The target is a bacterial phosphohydrolase with this sequence: MIVKRAETIATPRFLDALSYAMELHGTDVRKGMPSIPYAAHLLSVCALVLFDGGTEEEAIAGLLHDALEDHPETTSTRIIAERFGEEVRALVEACSDTPPDYRGGPKPPWKGRKAAYLSRLETAGPKERRVSLADKLDNARCLVADYHTQGDLLWSRFNAGKEDQLWFYRSLKEIFGAAKGGGFLVEEFQRTVSEMERLIDGSR

The starting binder is a 78-residue minibinder: MRDRDDDRDRRRRDDERRERLEERGYRTVEVLLNFIKRDEDDKDREEAIKVVRPAFKAAYPDLPGLDEFFERLEKDER

The predicted pose of the binder on its target:
């Protein structure tokens, strides 16, 4: 079976979004991995969305999915809507794991935030699901790779411990596995989480 | 002593991580190349490269062949 790519054409809007994402995140690093530019995650999410047949709006949402959470003093839902359109704004907001009224400062407790995210994802439309799936697939791949180099020391980088992280990815695996249609990203996510489970459970 | 074995294991894990990052970078370039090369005229392609090249340099500063790739894309256009 040939995996369909997106038929969208790179446009001035997409290039503007790429520039904006680099303006916001271009010097950011991956949490706990200061040698890994955060921009690599954004480009990977964008590419996964496009490879899975996503739209331009979904690809832009992939580039900007953490903008509201990470840079609340520099960007806003209004700026994103005015610059990239309402669909992009809605997708970015849907993919955030912070409350809609988050203005910076301390976040709600990790497990409550993730539970709320999972609940929203269960009723999310197909575009929101694709962007979220691409994001979590890249995160899962990075976590598996990091486990190979750090083992259980990896967990000290997160507010949540090993068991909470495993709970979150297992919950995602169940939600994405129940989704109609399947596809490349779902298959890759299931395989990656299964590998994560094997590594973690095999460690005792 | 086991120090040399530990160094070999560490080096192997570092090589594997580097290879995964490089593969991710090349796959990402391939996807965006399909959108840039196929669908842009010369002026639009040149403007797209001005945005895409710095983004890839920020994301993958050590990806082999990236500068040469963009230089060729600017000249060859096809």
């Amino acid at each position: 079976m040939i995996v369909k790519r997106a038929e969208t054409i790179a446009t001035p809007r997409f290039l503007d979004a790429l520039s904006y994402a680099m303006e916001l995140h271009g010097t950011d690093v991956r949490k706990g991995m200061p040698s890994i530019p955060y921009a690599a995650h954004l480009l990977s999410v964008c590419a996964l969305v496009l490879f899975d047949g996503g739209t331009e709006e979904e690809a832009i949402a992939g580039l900007l999915h953490d903008a509201l959470e990470d840079h609340p003093e520099t960007t806003s839902t209004r700026i994103i809507a005015e610059r990239f359109g309402e669909e992009v704004r809605a997708l970015v907001e849907a993919c955030s794991d912070t409350p809609p009224d988050y203005r910076g400062g301390p976040k709600p407790p990790w497990k409550g935030r993730k539970a709320a995210y999972l609940s929203r994802l269960e009723t999310a439309g197909p575009k929101e699901r694709r962007v979220s799936l691409a994001d979590k697939l890249d995160n899962a791949r990075c976590l598996v790779a990091d486990y190979h180099t750090q083992g259980d020391l990896l967990w000290s980088r997160f507010n949540a411990g090993k068991e909470d992280q495993l709970w979150f990815y297992r919950s995602l695996k169940e939600i994405f596995g129940a989704a109609k249609g399947g596809g490349f990203l779902v298959e890759e996510f299931q395989r990656t989480v299964s590998e994560m489970e094997r590594l973690i459970d095999g460690s005792r | 002593m086991r120090d040399r074995d530990d160094d070999r294991d560490r080096r192997r894990r570092d090589d594997e991580r580097r290879e995964r990052l490089e593969e991710r970078g090349y796959r990402t370039v391939e996807v965006l190349l399909n959108f840039i090369k196929r669908d842009e005229d010369d002026k639009d392609r040149e403007e797209a490269i001005k945005v895409v090249r710095p983004a890839f340099k920020a994301a993958y500063p050590d990806l082999p062949g990236l500068d040469e790739f963009f230089e060729r894309l600017e000249k060859d256009e096809r």

The site centres on a largely nonpolar surface formed by target helix residues L15, L18, M22, A39, A40, L43 and A47. Nearby lie the target's polar S44, a loop from E7 to T11, and a helical stretch from D138 to T149. The binder covers this site with two helices.

All binding effects and structures here are computed, and would need confirming by experiment. Each trial makes several swaps in the current lead, at first the starting binder, and they are kept only if the variant becomes the new lead.

Is tighter or looser binding predicted after A55->W, A59->M and P61->W? Far looser. In the binder's second helix, A55 rests against target L18 and M22, and A59 against target A39, A40 and L43, while binder loop residue P61 meets target P37. With all three enlarged, the binder cannot be placed reliably. Crowding is a plausible cause, though no single swap can be blamed.

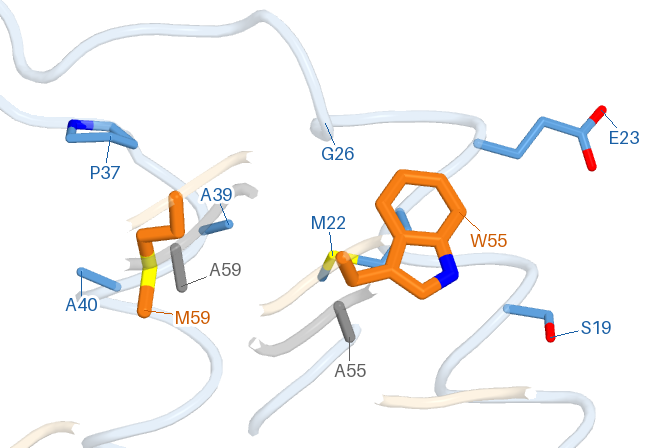
A55->W and A59->M laid onto the earlier pose near target M22, A39 and A40, with old side chains gray, new ones orange and target residues blue. Each close-up shows one of several predicted models, with close polar atoms joined by dashes; a bond that most other predictions lack is treated as absent in the text.

Could R24->K and A58->Q cost the binder some of its grip? No, the predicted grip tightens, and this variant becomes the current lead. In the first helix, K24 keeps arginine's salt bridge to target D138, although it sits near the like charge of target R30, and both it and binder Y60 lack the earlier hydrogen bonds to target S44. In the second helix, A58 only grazes the surface, whereas Q58 hydrogen-bonds to the backbone of target M22 and G26. Glutamine's reach may outweigh the losses.

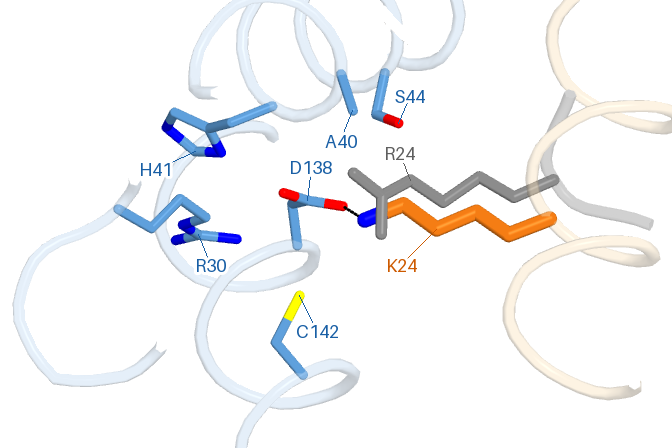
R24->K near target R30, S44 and D138.

Should the combination of K24->R, E40->Q and A55->S be avoided? Yes, predicted binding drops. The restored arginine only brushes target D138, so the salt bridge goes. Binder S55 still meets target L18 and M22, but its hydroxyl probably suits these oily neighbours less well. Binder loop position 40 makes no lasting contact either way.

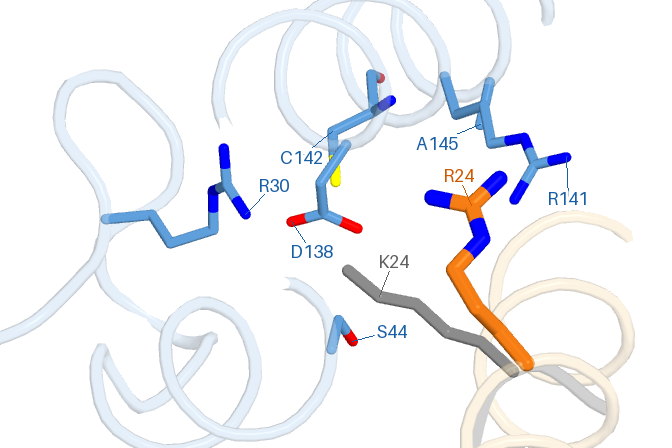
K24->R near target D138, R141 and C142.

Do L32->M, A59->V and P61->E make binding tighter or looser? Looser, by prediction. Binder position 32, in the first helix, shifts from target A47 to F14 and C46. V59 adds contact with target M22, but E61 lets go of target P37, and binder Q58 loses its hydrogen bond to target M22. The branched valine may disturb its neighbour's fit.

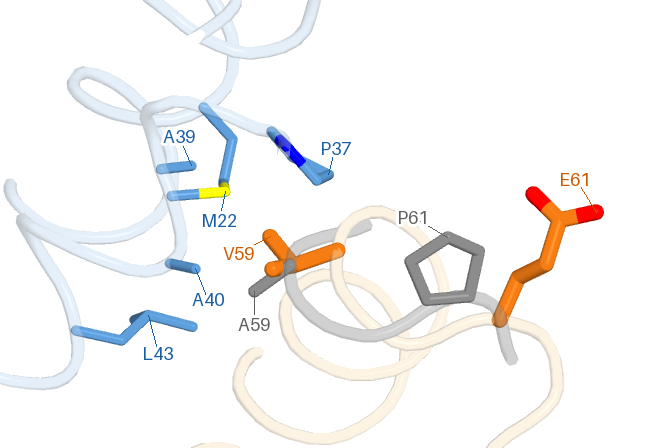
A59->V and P61->E near target M22, P37 and L43.

Could F35->L and A48->D weaken the binder's hold? Yes, the modelled hold loosens greatly. In the first helix, L35 still touches target I9 and L50, but the backbone hydrogen bond to target T8 is gone, and binder V31 leaves target F51. In the second helix, D48 loses alanine's contact with target A10 and sets a charge against target L15. That is probably costly, since leucine cannot replace the water around a carboxylate.

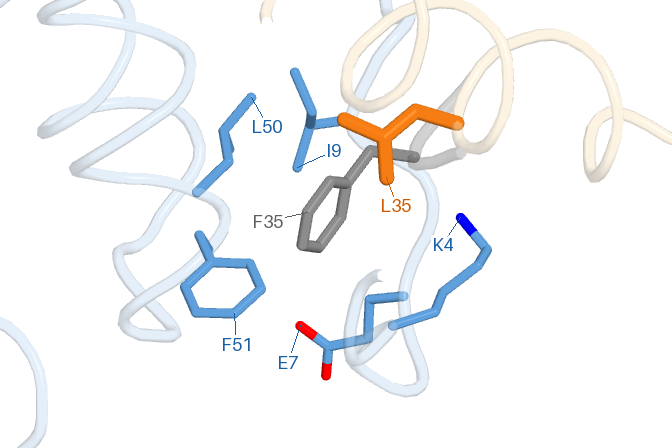
F35->L near target I9, L50 and F51.

Are R27->E, E40->V and A59->M a set to avoid? Yes, computed binding falls steeply. Binder positions 27 and 40 have no stable contacts beforehand, whereas A59 nestles against target A39, A40 and L43. Suspicion therefore falls on the long methionine, but the variant has no dependable placement to confirm it.

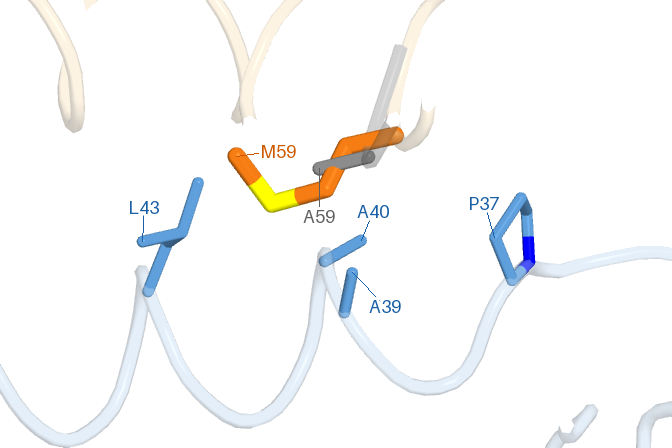
A59->M laid onto the earlier pose near target A39, A40 and L43.

Tighter or looser binding after R20->A and A55->V? Looser, the prediction says. In the first helix, A20 gives up only glancing contact with target A145 and H148. V55 reaches target L43 as well as L18 and M22, yet binder V51 leaves target L18, binder A59 leaves target A40, and binder Q58 loses its bond to target M22. Extra bulk at 55 may prop the helix away from the surface.

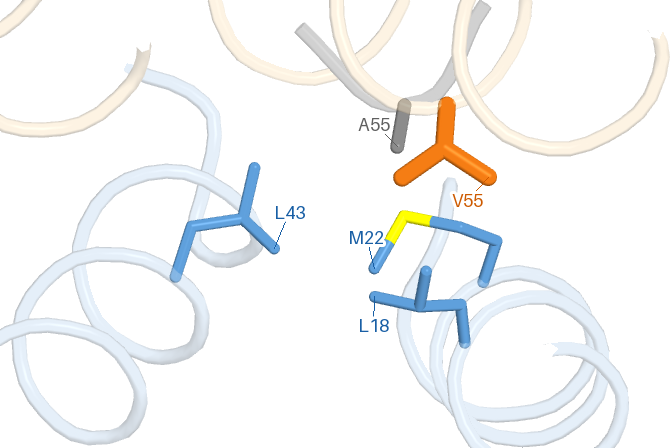
A55->V near target L18, M22 and L43.

Might R20->E, K24->E and Q58->M cost the binder some grip? Yes, the predicted grip loosens. E20 finds no lasting partner, and E24 forfeits the salt bridge to target D138, whose charge it now shares. M58 lies against target M22 and G26 but has no amide to hydrogen-bond with their backbone. These polar losses seem to outweigh new contacts from binder T28 and L32.

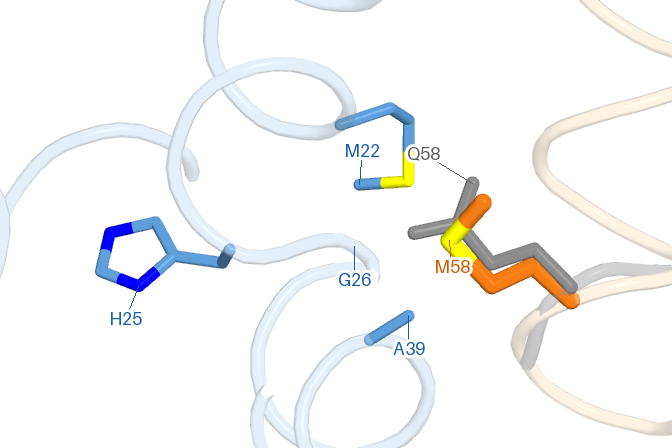
Q58->M near target M22, G26 and A39.

Should K24->H with A55->M be avoided? Yes, predicted binding drops sharply. In the current lead, K24 pairs with target D138 and A55 fits against target L18 and M22. The variant settles into no trustworthy arrangement, so the explanation rests on chemistry: histidine is mostly uncharged at neutral pH, and methionine may be too large.

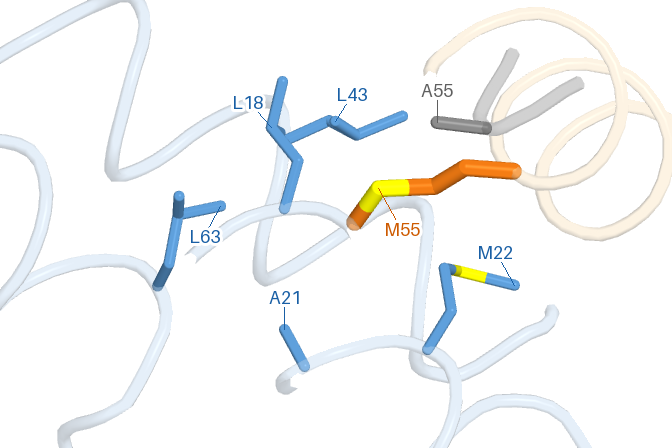
A55->M near target L18, M22 and L43.

Is binding tighter or looser with E40->N, A55->E and A59->V? Much looser, as modelled. N40 skims target A10, and V59 again adds target M22. E55 gains a hydrogen bond to target S19 but holds a charge against nonpolar target L18 and M22. Despite some new contacts elsewhere, binder V51 parts from target L18 and binder Q58 from target M22, suggesting a poorly seated second helix.

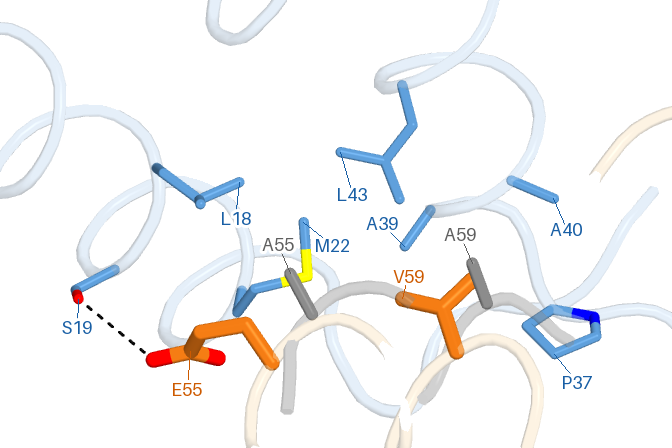
A59->V and A55->E near target L18, S19, M22 and L43.

Could M1->S and D39->L loosen the binder's grip? No, the predicted grip tightens, and both swaps pass into the current lead. In the loop between the binder's helices, D39 hardly reaches target T8 and A10, whereas L39 settles against target A10, T11, P12 and L15. Binder F35 also gains contact with target T8 and A10. Since binder position 1 has no stable contact before or after, leucine covering this mostly nonpolar patch is the likelier cause.

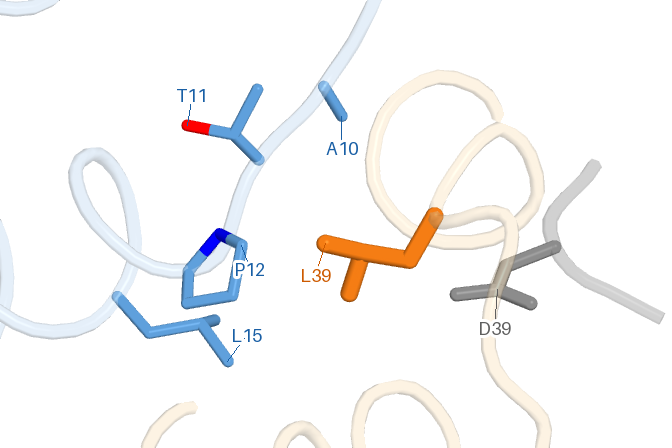
D39->L near target A10, T11, P12 and L15, with the old binder laid onto the new pose.

Should L32->K, F35->M and A59->G be avoided together? Yes, expected binding drops a long way. Beforehand, binder L32 meets target L43, C46 and A47, binder F35 spreads across a patch including target I9, F14 and L50, and binder A59 meets target A39, A40 and L43. The new contacts cannot be assigned with confidence. Burying a charge, removing an aromatic ring and loosening a helix with glycine could each contribute.

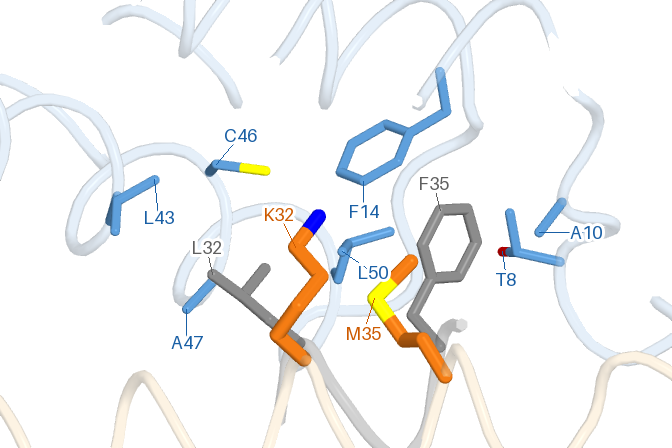
F35->M and L32->K laid onto the earlier pose near target F14, L43, A47 and L50.

Tighter or looser after L39->E and A48->P? Predicted binding is far looser. E39 abandons leucine's patch and only grazes target I9, while binder R38 loses its hydrogen bond to the backbone of target T8. P48 keeps target L15 and adds target A10, but proline lacks a backbone NH and may distort the second helix.

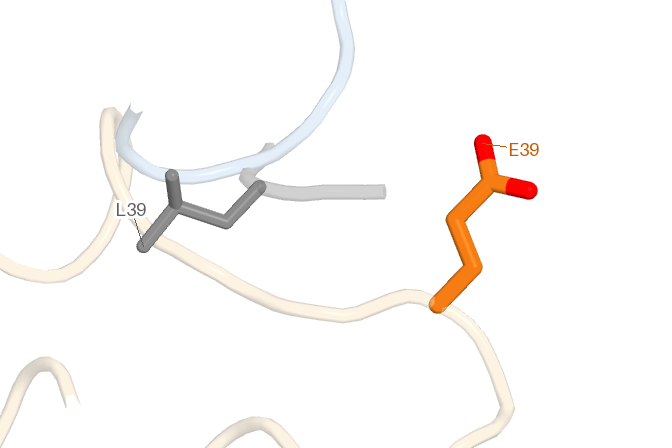
L39->E, with the old binder laid onto the new pose.

Could R20->F, L39->N and A48->G cost the binder some of its hold? No, the computed hold tightens, making this the current lead. F20 lies against target R141, C142 and A145, on a helix that arginine only brushes. N39 trades leucine's packing for a hydrogen bond to the backbone of target A10. G48 scarcely meets target L15, but binder E47 now does, binder V52 reaches target L18, and binder K24 bonds to target S44. The binder may be sitting more snugly, though the credit cannot be divided among the swaps.

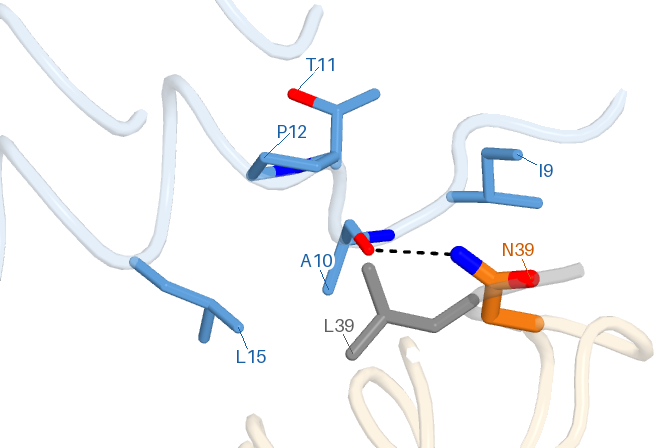
L39->N near target A10, T11 and P12.

Is R13->K with T28->I a pairing to avoid? Yes, predicted binding drops heavily. Both sit in the first helix. K13 still touches target T149 but loses arginine's hydrogen bond to the backbone of target H148. I28 presses on target S44 without the hydroxyl that lets threonine bond to it, and leaves target A47. Covering a polar group without offering it a partner may explain part of the loss.

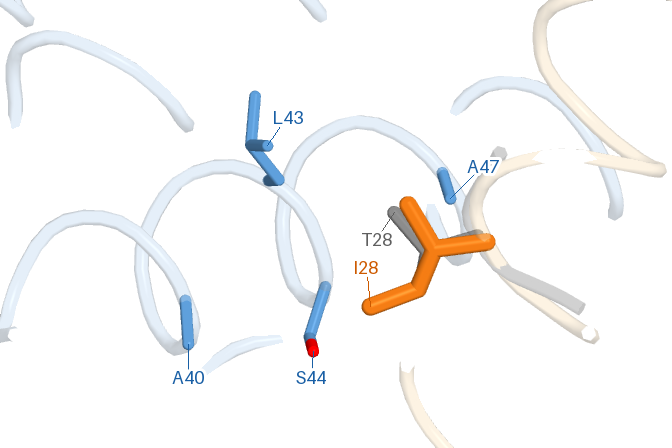
T28->I near target L43, S44 and A47.

Does binding come out tighter or looser after L21->M, K24->Q and V31->G? Looser, in the prediction. Along the first helix, M21 retains only faint contact with target I36, neutral Q24 loses the links to target D138 and S44, and G31 has no side chain to reach target A47. Any of these could matter.

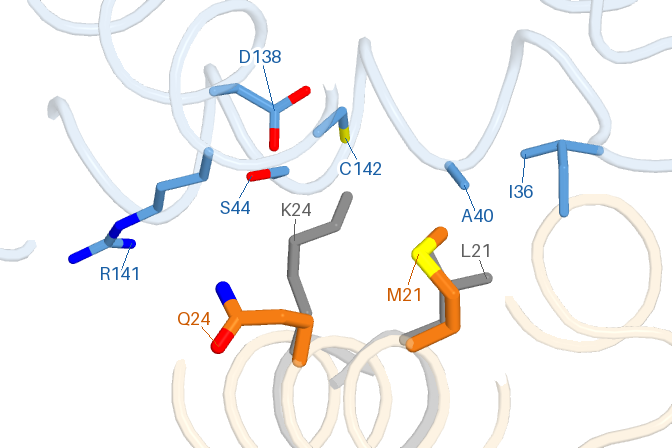
K24->Q and L21->M near target I36, S44 and D138.

Could F20->I and A59->L weaken the grip? Yes, the predicted grip loosens greatly. I20 keeps target A145 but misses target R141 and C142. L59 adds target M22 and P37, yet binder R13, L21 and A55 lose their packing against target T149, I36 and L18, respectively. A larger residue at 59 again seems to gain local contact at the expense of the wider fit.

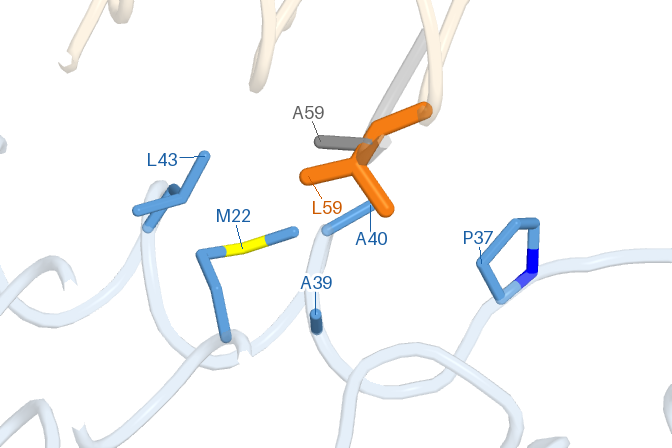
A59->L near target M22, P37, A40 and L43.

The best design overall carries M1->S, R20->F, R24->K, D39->N, A48->G and A58->Q, and is predicted to bind far better than the start, with a confidently modelled interface: SRDRDDDRDRRRRDDERREFLEEKGYRTVEVLLNFIKRNEDDKDREEGIKVVRPAFKQAYPDLPGLDEFFERLEKDER

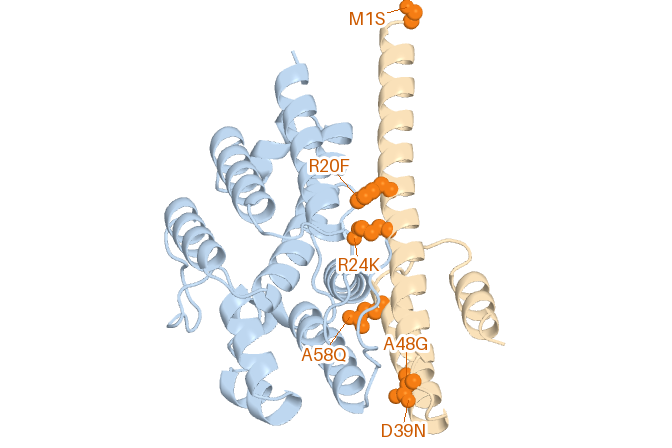
The whole final complex, with the target pale blue, the binder pale orange and side chains that differ from the start as orange spheres.

Because the swaps come in groups, what this target wants at each position is an inference. Along the binder's first helix, the predictions favor aromatic rings at 20 and 35, with nonpolar side chains at 21, 31 and 32. They also favor matched polar partners: arginine at 13 for the backbone of target H148, lysine at 24 for target D138 and S44, and threonine at 28 for target S44.

At binder loop position 39, designs with an uncharged residue fare better than those with an acidic one, whether leucine covers the patch around target A10 or asparagine bonds to its backbone. On the second helix, the predictions favor glycine or alanine at 48, alanine at 55 and 59, and glutamine at 58 to reach the backbone of target M22 and G26. They argue against added bulk at 55 or 59, aspartate or proline at 48, charge at 32 or 55, and giving up the salt bridge at 24.